Interviewer: The target is a methionine aminopeptidase from Aurantimonas, possibly just one domain of it.

Target sequence: MTDDEAAAEERNETLIAERGERAIYRFESKKPDGIWLTMYRGQDRIRMPDGRDIEAPAHPTFASEDQAREWLDARED

Starting antibody Fv: VH: QVQLVQSGAEVKKPGASVKVSCKASGYTFTDYVIHWVRQAPGQGLEWMGYILPEYGYTKYNEKFKGKATMTSDTSASTAYMELSSLRSDDTAVYYCARSTVKNFALDYWGQGTTVTVSS VL: DIVMTQSPSTLSASVGDRVTITCKASQSIYLNLAWYQQKPGKAPKLLISDAFKLQSGVPSRFSGSGSGTEFTLTISSLQPDDFATYFCQQYFRRPVTFGQGTKLEIK

Predicted starting complex, target first:
Amino acid sequence: MTDDEAAAEERNETLIAERGERAIYRFESKKPDGIWLTMYRGQDRIRMPDGRDIEAPAHPTFASEDQAREWLDARED
Amino acid sequence: QVQLVQSGAEVKKPGASVKVSCKASGYTFTDYVIHWVRQAPGQGLEWMGYILPEYGYTKYNEKFKGKATMTSDTSASTAYMELSSLRSDDTAVYYCARSTVKNFALDYWGQGTTVTVSS
Amino acid sequence: DIVMTQSPSTLSASVGDRVTITCKASQSIYLNLAWYQQKPGKAPKLLISDAFKLQSGVPSRFSGSGSGTEFTLTISSLQPDDFATYFCQQYFRRPVTFGQGTKLEIK
Repeated sequence: MTDDEAAAEERNETLIAERGERAIYRFESKKPDGIWLTMYRGQDRIRMPDGRDIEAPAHPTFASEDQAREWLDARED
Repeated sequence: QVQLVQSGAEVKKPGASVKVSCKASGYTFTDYVIHWVRQAPGQGLEWMGYILPEYGYTKYNEKFKGKATMTSDTSASTAYMELSSLRSDDTAVYYCARSTVKNFALDYWGQGTTVTVSS
Repeated sequence: DIVMTQSPSTLSASVGDRVTITCKASQSIYLNLAWYQQKPGKAPKLLISDAFKLQSGVPSRFSGSGSGTEFTLTISSLQPDDFATYFCQQYFRRPVTFGQGTKLEIK
């Protein structure tokens, strides 16, 4: 039994935009009532001391493209 | 089936250190994030930080930098947290918990390790 | 840090009641919220992630809603096993922060 069974069904993940170390994706997630909801996910990268780039954990989830684009354009402190 | 088993309760004097272990089973240890969360008596939950066991990469809540050190041993599927320079206000239950890399919802938790610091 | 504030702090209810617990974030966390149940002497148990996604094995009487700054956990028909303390958690921005908890007690 894999840990993927706990996740809601997802499909059609599509890259929308990238900026620097950040990217945003659109995808669809199936609600408990069976309706497919369009959602957005951010992805960030981490530079390891050995020079590798890895995906930062905790990919933020958004309800709209505008929210995801706001995150993409935000300056990190 | 997924299980996180922590080391037993500890009673320590101020100034000592303690190392809590968290042994994972029932899943691929290096595919998930391990978090440490504490709960002081009569208080809520405080996130202390995480480790990515595959890389040894750590991120700490600023409150616990210098206090906590998180490590892991991938060959033993075990995460560790060491607390240094213990004080009485470090008395708490310390949990390990896991999440996927996608989000920090903590889907499985260890049973907790009570650390009591008293003179 | 993002402050998570729960209401009410304590709720008395009877078996069969519909119960709603609210969580408010000090700034938008979009959908990045989880709900947990904790019983005395036990670790928290994940109920809901991403504001609305029910964790496998959690009874369907539990549901979550909200986005942005206000979120609710609803138990549609309270069962004896549901008397516990409930926590919300945001994971939009580090440090991860939890609400102070809501104790659900038998009336």

What is the site like?

Designer: It combines hydrophobic patches around Met39, Met48, Pro57 and Phe62 with charged residues such as Glu10. Antibody residues carry HC or LC for heavy or light chain, numbered sequentially along each; unprefixed residues are the target's. All structures and binding outcomes here are computed predictions, not measurements.

Interviewer: The first candidate has HC Tyr50→Phe, HC Tyr55→Phe and LC Phe92→Leu. Gain, loss or no change?

Designer: No predicted change. Both new phenylalanines keep the tyrosines' contacts, suggesting those hydroxyls are dispensable. LC Leu92 loses Phe62 and Trp71, while LC Asp50 picks up Thr61.

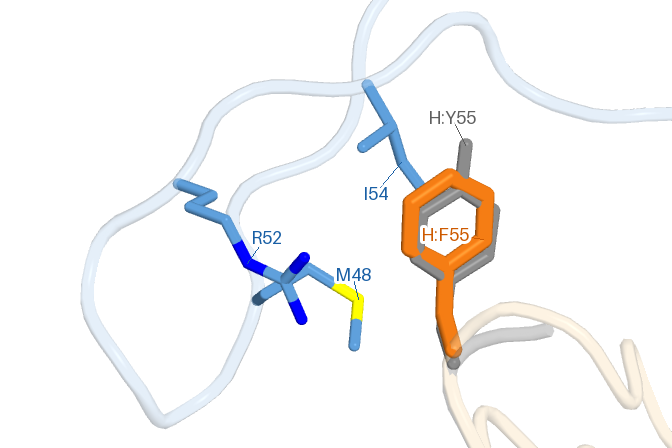
HC Tyr55→Phe beside Met48, Arg52 and Ile54, with the old side chain gray, the new orange and target residues blue. Only one of the repeated predictions is pictured each time, with dashes for its possible hydrogen bonds; the text counts only contacts that most of the models share.

Interviewer: Does HC Lys102→Thr do anything to binding?

Designer: Not really, it's predicted to be neutral. This CDR-H3 position keeps its backbone hydrogen bond with His59 and trades the Glu10 salt bridge for packing against Arg41, which may compensate.

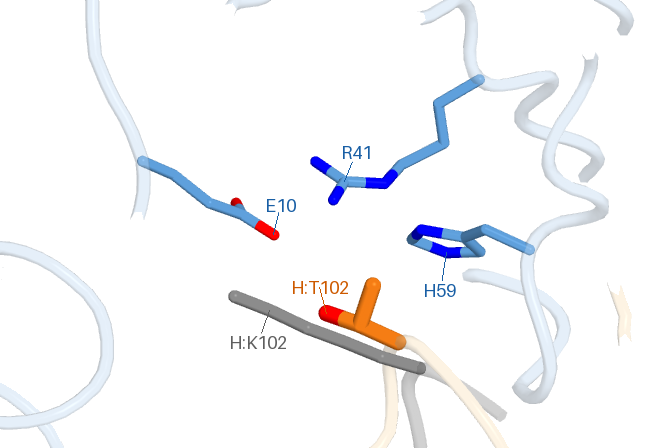
HC Lys102→Thr beside Glu10, Arg41 and His59.

Interviewer: In which direction does HC Asn103→His push binding?

Designer: Nowhere; the prediction stays put. Either side chain only grazes Ala58 and His59, so little seems at stake.

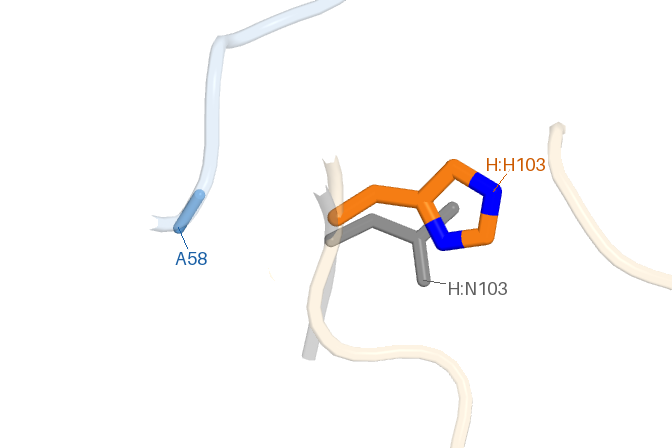
HC Asn103→His near Ala58.

Interviewer: Does binding rise after HC Thr100→Ser, HC Lys102→Thr, LC Leu31→Ile and LC Pro95→Thr?

Designer: No, modelled binding stays flat. LC Ile31 covers Thr61, Phe62 and Ala63, as leucine does. HC Thr102 cannot bridge to Glu10, but LC Arg94 gains a salt bridge with Asp44, perhaps balancing that loss.

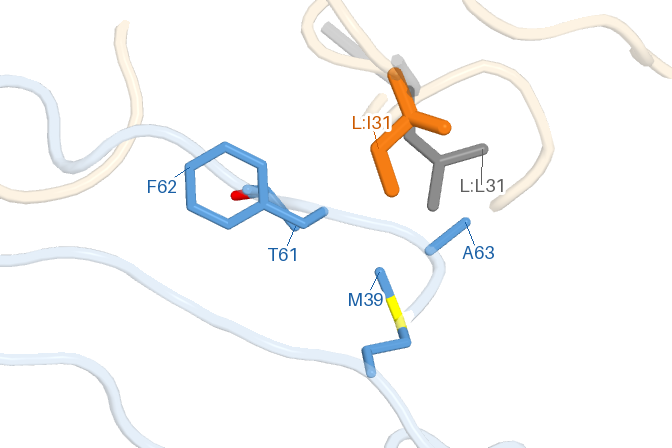
LC Leu31→Ile beside Thr61, Phe62 and Ala63.

Interviewer: Gain, loss or no change from HC Tyr55→Asp, LC Lys53→Ser and LC Gln55→Val?

Designer: A predicted loss. HC Asp55 forms a salt bridge with Arg52 but gives up Met48, and LC Ser53 loses Ala8 and the Glu10 bridge. The new charge pair apparently cannot cover those losses.

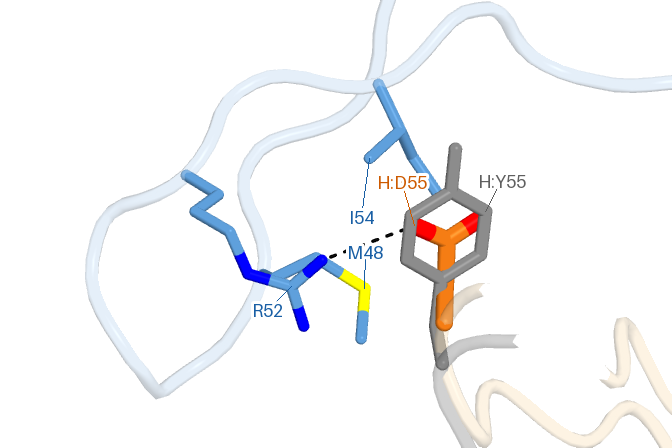
HC Tyr55→Asp beside Met48, Arg52 and Ile54.

Interviewer: Do HC Val33→Pro, HC Lys102→Ile and LC Leu31→Ile do anything?

Designer: Yes, they weaken predicted binding. The antibody cannot be placed reliably, so contacts offer no explanation. Proline might distort CDR-H1, but its effect isn't isolated.

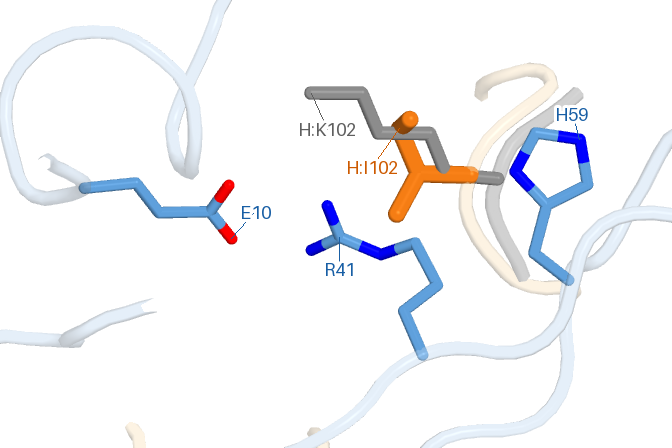
HC Lys102→Ile with Glu10, Arg41 and His59.

Interviewer: Which way do HC Arg98→Asn, HC Lys102→Tyr and LC Tyr30→Met push binding?

Designer: Downward in the prediction, with the binding geometry left uncertain. In the running best, LC Tyr30 rests against Phe62 and Gln67 and hydrogen-bonds to Glu70. Methionine lacks its ring and hydroxyl, though any of the three substitutions could be responsible.

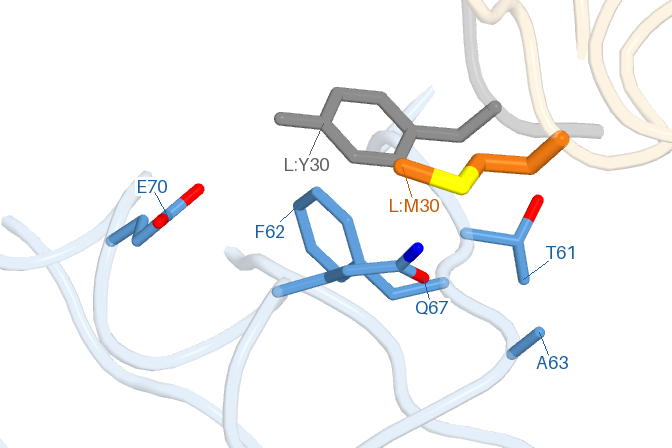
LC Tyr30→Met with Phe62, Gln67 and Glu70.

Interviewer: Tell me whether binding rises after HC Val101→Leu.

Designer: No, computed binding stays flat. The backbone hydrogen bond with Ala58 survives and the Pro57 contact goes, suggesting this side chain's packing adds little.

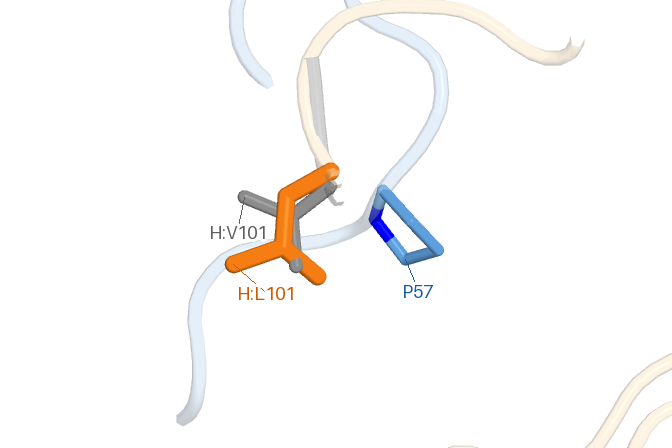
HC Val101→Leu near Pro57.

Interviewer: Gain, loss or no change from HC Tyr32→Lys, HC Tyr50→Met and LC Gln55→Asp?

Designer: No change is predicted. HC Met50 still meets Pro57, so a ring seems optional there. HC Lys32 only brushes Met1, and LC Asp55 has no lasting contact. The starting design remains the running best.

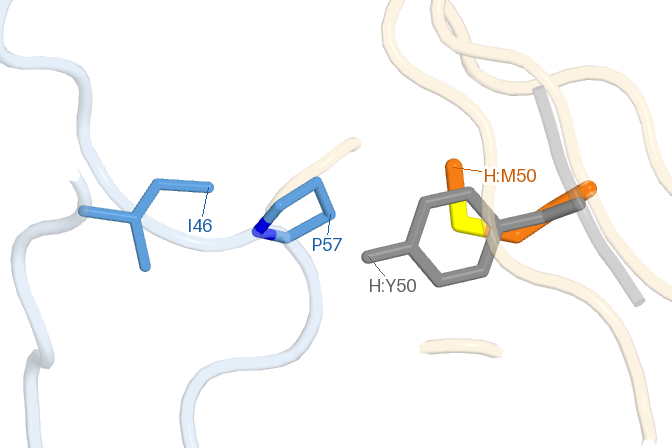
HC Tyr50→Met beside Ile46 and Pro57.

Interviewer: Do HC Asp107→Gln, LC Leu31→Ile and LC Arg94→Asn affect binding at all?

Designer: Yes, they strengthen predicted binding, making this the running best. HC Gln107 skims Thr2 and Glu5, HC Tyr108 reaches Thr2, and LC Arg93 bridges to Asp77, although LC Ile31 keeps only Thr61. Removing a negative charge may ease the approach of the target's acidic N-terminus.

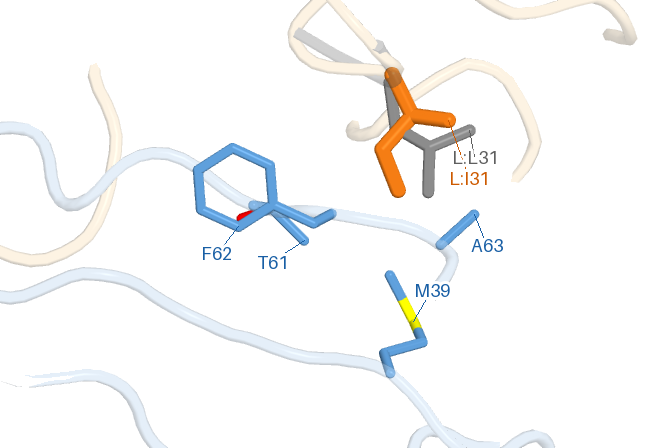
LC Leu31→Ile with Thr61, Phe62 and Ala63.

Interviewer: From there, where do HC Thr100→Ser, HC Lys102→Thr, HC Gln107→Asp and LC Pro95→Thr push binding?

Designer: Downward, as modelled. Packing against Thr2 and Asp3 disappears, along with the salt bridges from HC Lys102 to Glu10 and LC Arg93 to Asp77. That fits the restored aspartate repelling the N-terminus, without proving it.

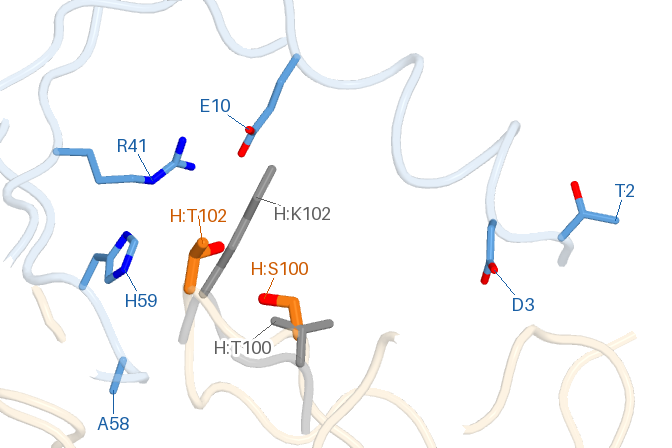
HC Lys102→Thr and HC Thr100→Ser with Asp3, Glu10 and His59.

Interviewer: Does binding rise after LC Lys53→Ile?

Designer: No, it's expected to stay flat. The hydrogen bond to Ser29 goes, and isoleucine hardly reaches Ala8 and Lys31. New packing elsewhere, including HC Lys102 against Arg41, may offset that.

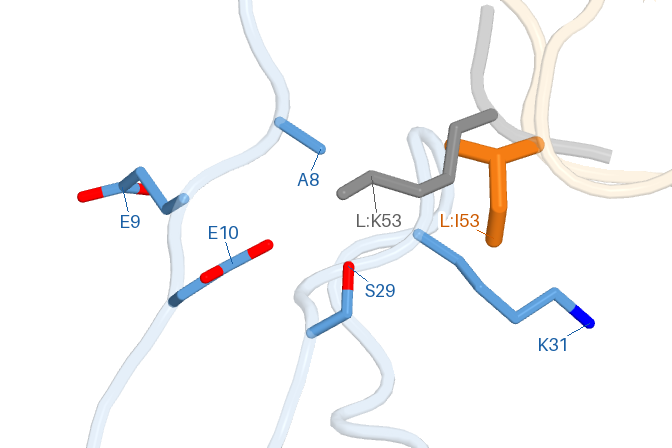
LC Lys53→Ile near Ala8, Ser29 and Lys31.

Interviewer: Gain, loss or no change from HC Phe29→Leu, HC Thr100→Ser, LC Lys53→Arg and LC Gln55→Ala?

Designer: A predicted gain, and all four carry forward. LC Arg53 keeps the Ser29 hydrogen bond, bridges to Glu10 and lies against Met39, despite positive Arg41 nearby. Its broad guanidinium group can serve several partners, and the other new residues make little or no contact, so arginine is a plausible but unproven cause.

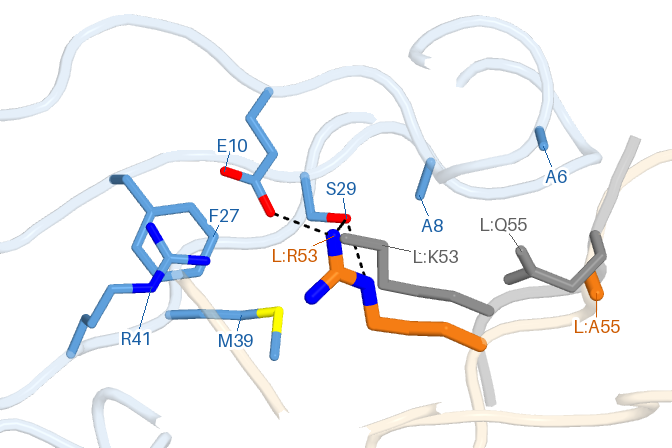
LC Lys53→Arg and LC Gln55→Ala with Ala6, Glu10, Ser29 and Met39.

Interviewer: Does HC Val101→Gly do anything to binding?

Designer: Yes, it greatly strengthens predicted binding and becomes the running best. Glycine loses the Ala58 backbone bond and has no stable contact itself. However, HC Val33 now meets Pro57, and HC Lys102 settles against His59 with altered hydrogen bonding. Glycine's small size and flexibility may let CDR-H3 reseat as valine and leucine cannot, though the contacts don't explain so large a gain.

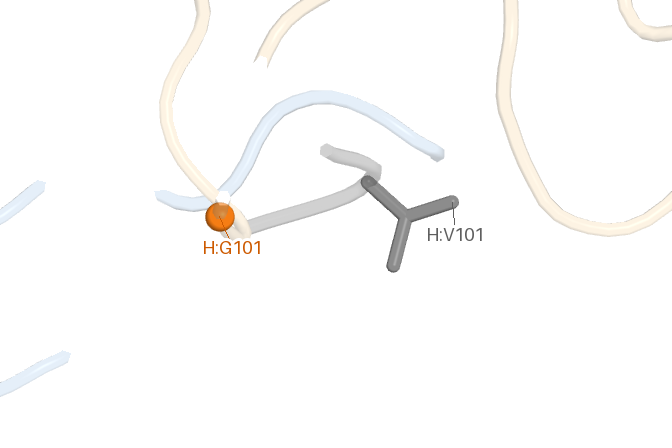
HC Val101→Gly, with the old binder laid onto the new pose.

Interviewer: In which direction does LC Phe52→Leu push binding?

Designer: Nowhere; predicted binding holds steady. Leucine keeps Leu37 and loses Met39, so a smaller hydrophobic group appears sufficient at this CDR-L2 position.

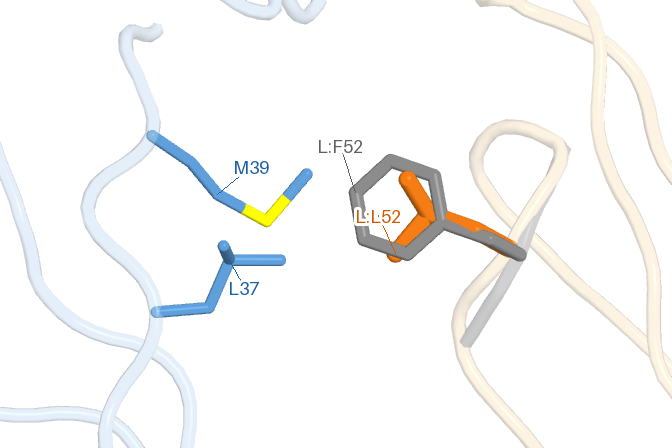
LC Phe52→Leu beside Leu37 and Met39.

Interviewer: Tell me whether binding rises after HC Tyr57→Leu, HC Ser100→Leu and HC Gln107→Asp.

Designer: No, it's predicted to fall. HC Leu57 only grazes Ile46, where tyrosine packs. HC Leu100 loses serine's fit against Ala6 and Ala7, and HC Asp107 restores a negative charge. Each could contribute.

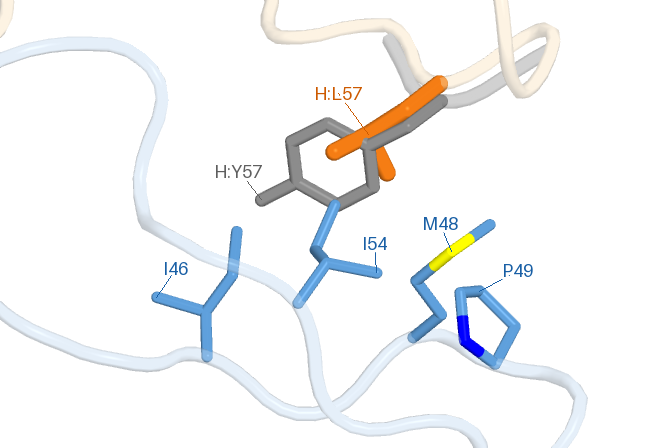
HC Tyr57→Leu near Ile46 and Ile54.

Interviewer: Which candidate is best overall?

Designer: The one that introduces HC Val101→Gly, predicted to bind far better than the start. It also carries HC Phe29→Leu, HC Thr100→Ser, HC Asp107→Gln, LC Leu31→Ile, LC Lys53→Arg, LC Gln55→Ala and LC Arg94→Asn.

Final sequence: VH: QVQLVQSGAEVKKPGASVKVSCKASGYTLTDYVIHWVRQAPGQGLEWMGYILPEYGYTKYNEKFKGKATMTSDTSASTAYMELSSLRSDDTAVYYCARSSGKNFALQYWGQGTTVTVSS VL: DIVMTQSPSTLSASVGDRVTITCKASQSIYINLAWYQQKPGKAPKLLISDAFRLASGVPSRFSGSGSGTEFTLTISSLQPDDFATYFCQQYFRNPVTFGQGTKLEIK

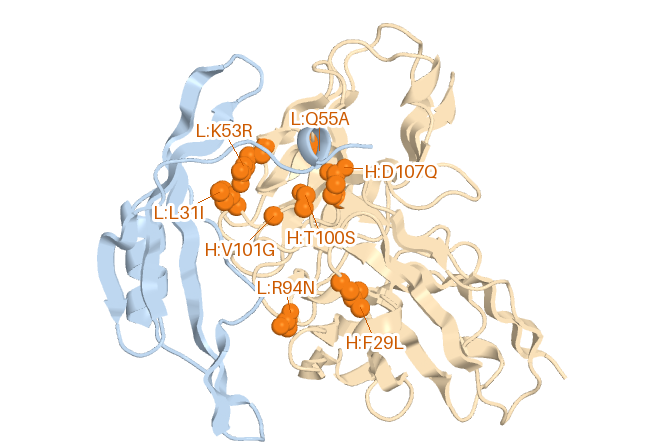
The final complex, with the target pale blue, the binder pale orange and side chains that differ from the start as orange spheres.

Interviewer: What does this target want from a binder?

Designer: The predictions favor hydrophobic cover from Pro57 to Ala63, supplied by HC Val33, HC Tyr50, HC Phe104, LC Tyr30, LC Ile31 and LC Phe92, with hydrogen bonds to Thr61 from LC Asn32 and LC Asp50. Aromatic HC Tyr55 and HC Tyr57 cover the patch of Ile46, Met48 and Ile54, while phenylalanine or leucine serves at LC position 52.

They also favor positive side chains facing acidic ones: LC Arg53 with Glu10, HC Lys102 now with Glu13, and LC Arg93 with Asp77. The clearest single preference is glycine at HC position 101.

What to avoid is less certain, because every predicted loss involves several substitutions. The suspects include aspartate at HC positions 55 and 107, proline at HC position 33, bulky hydrophobic residues at HC positions 100 and 102, and removing the rings of HC Tyr57 or LC Tyr30.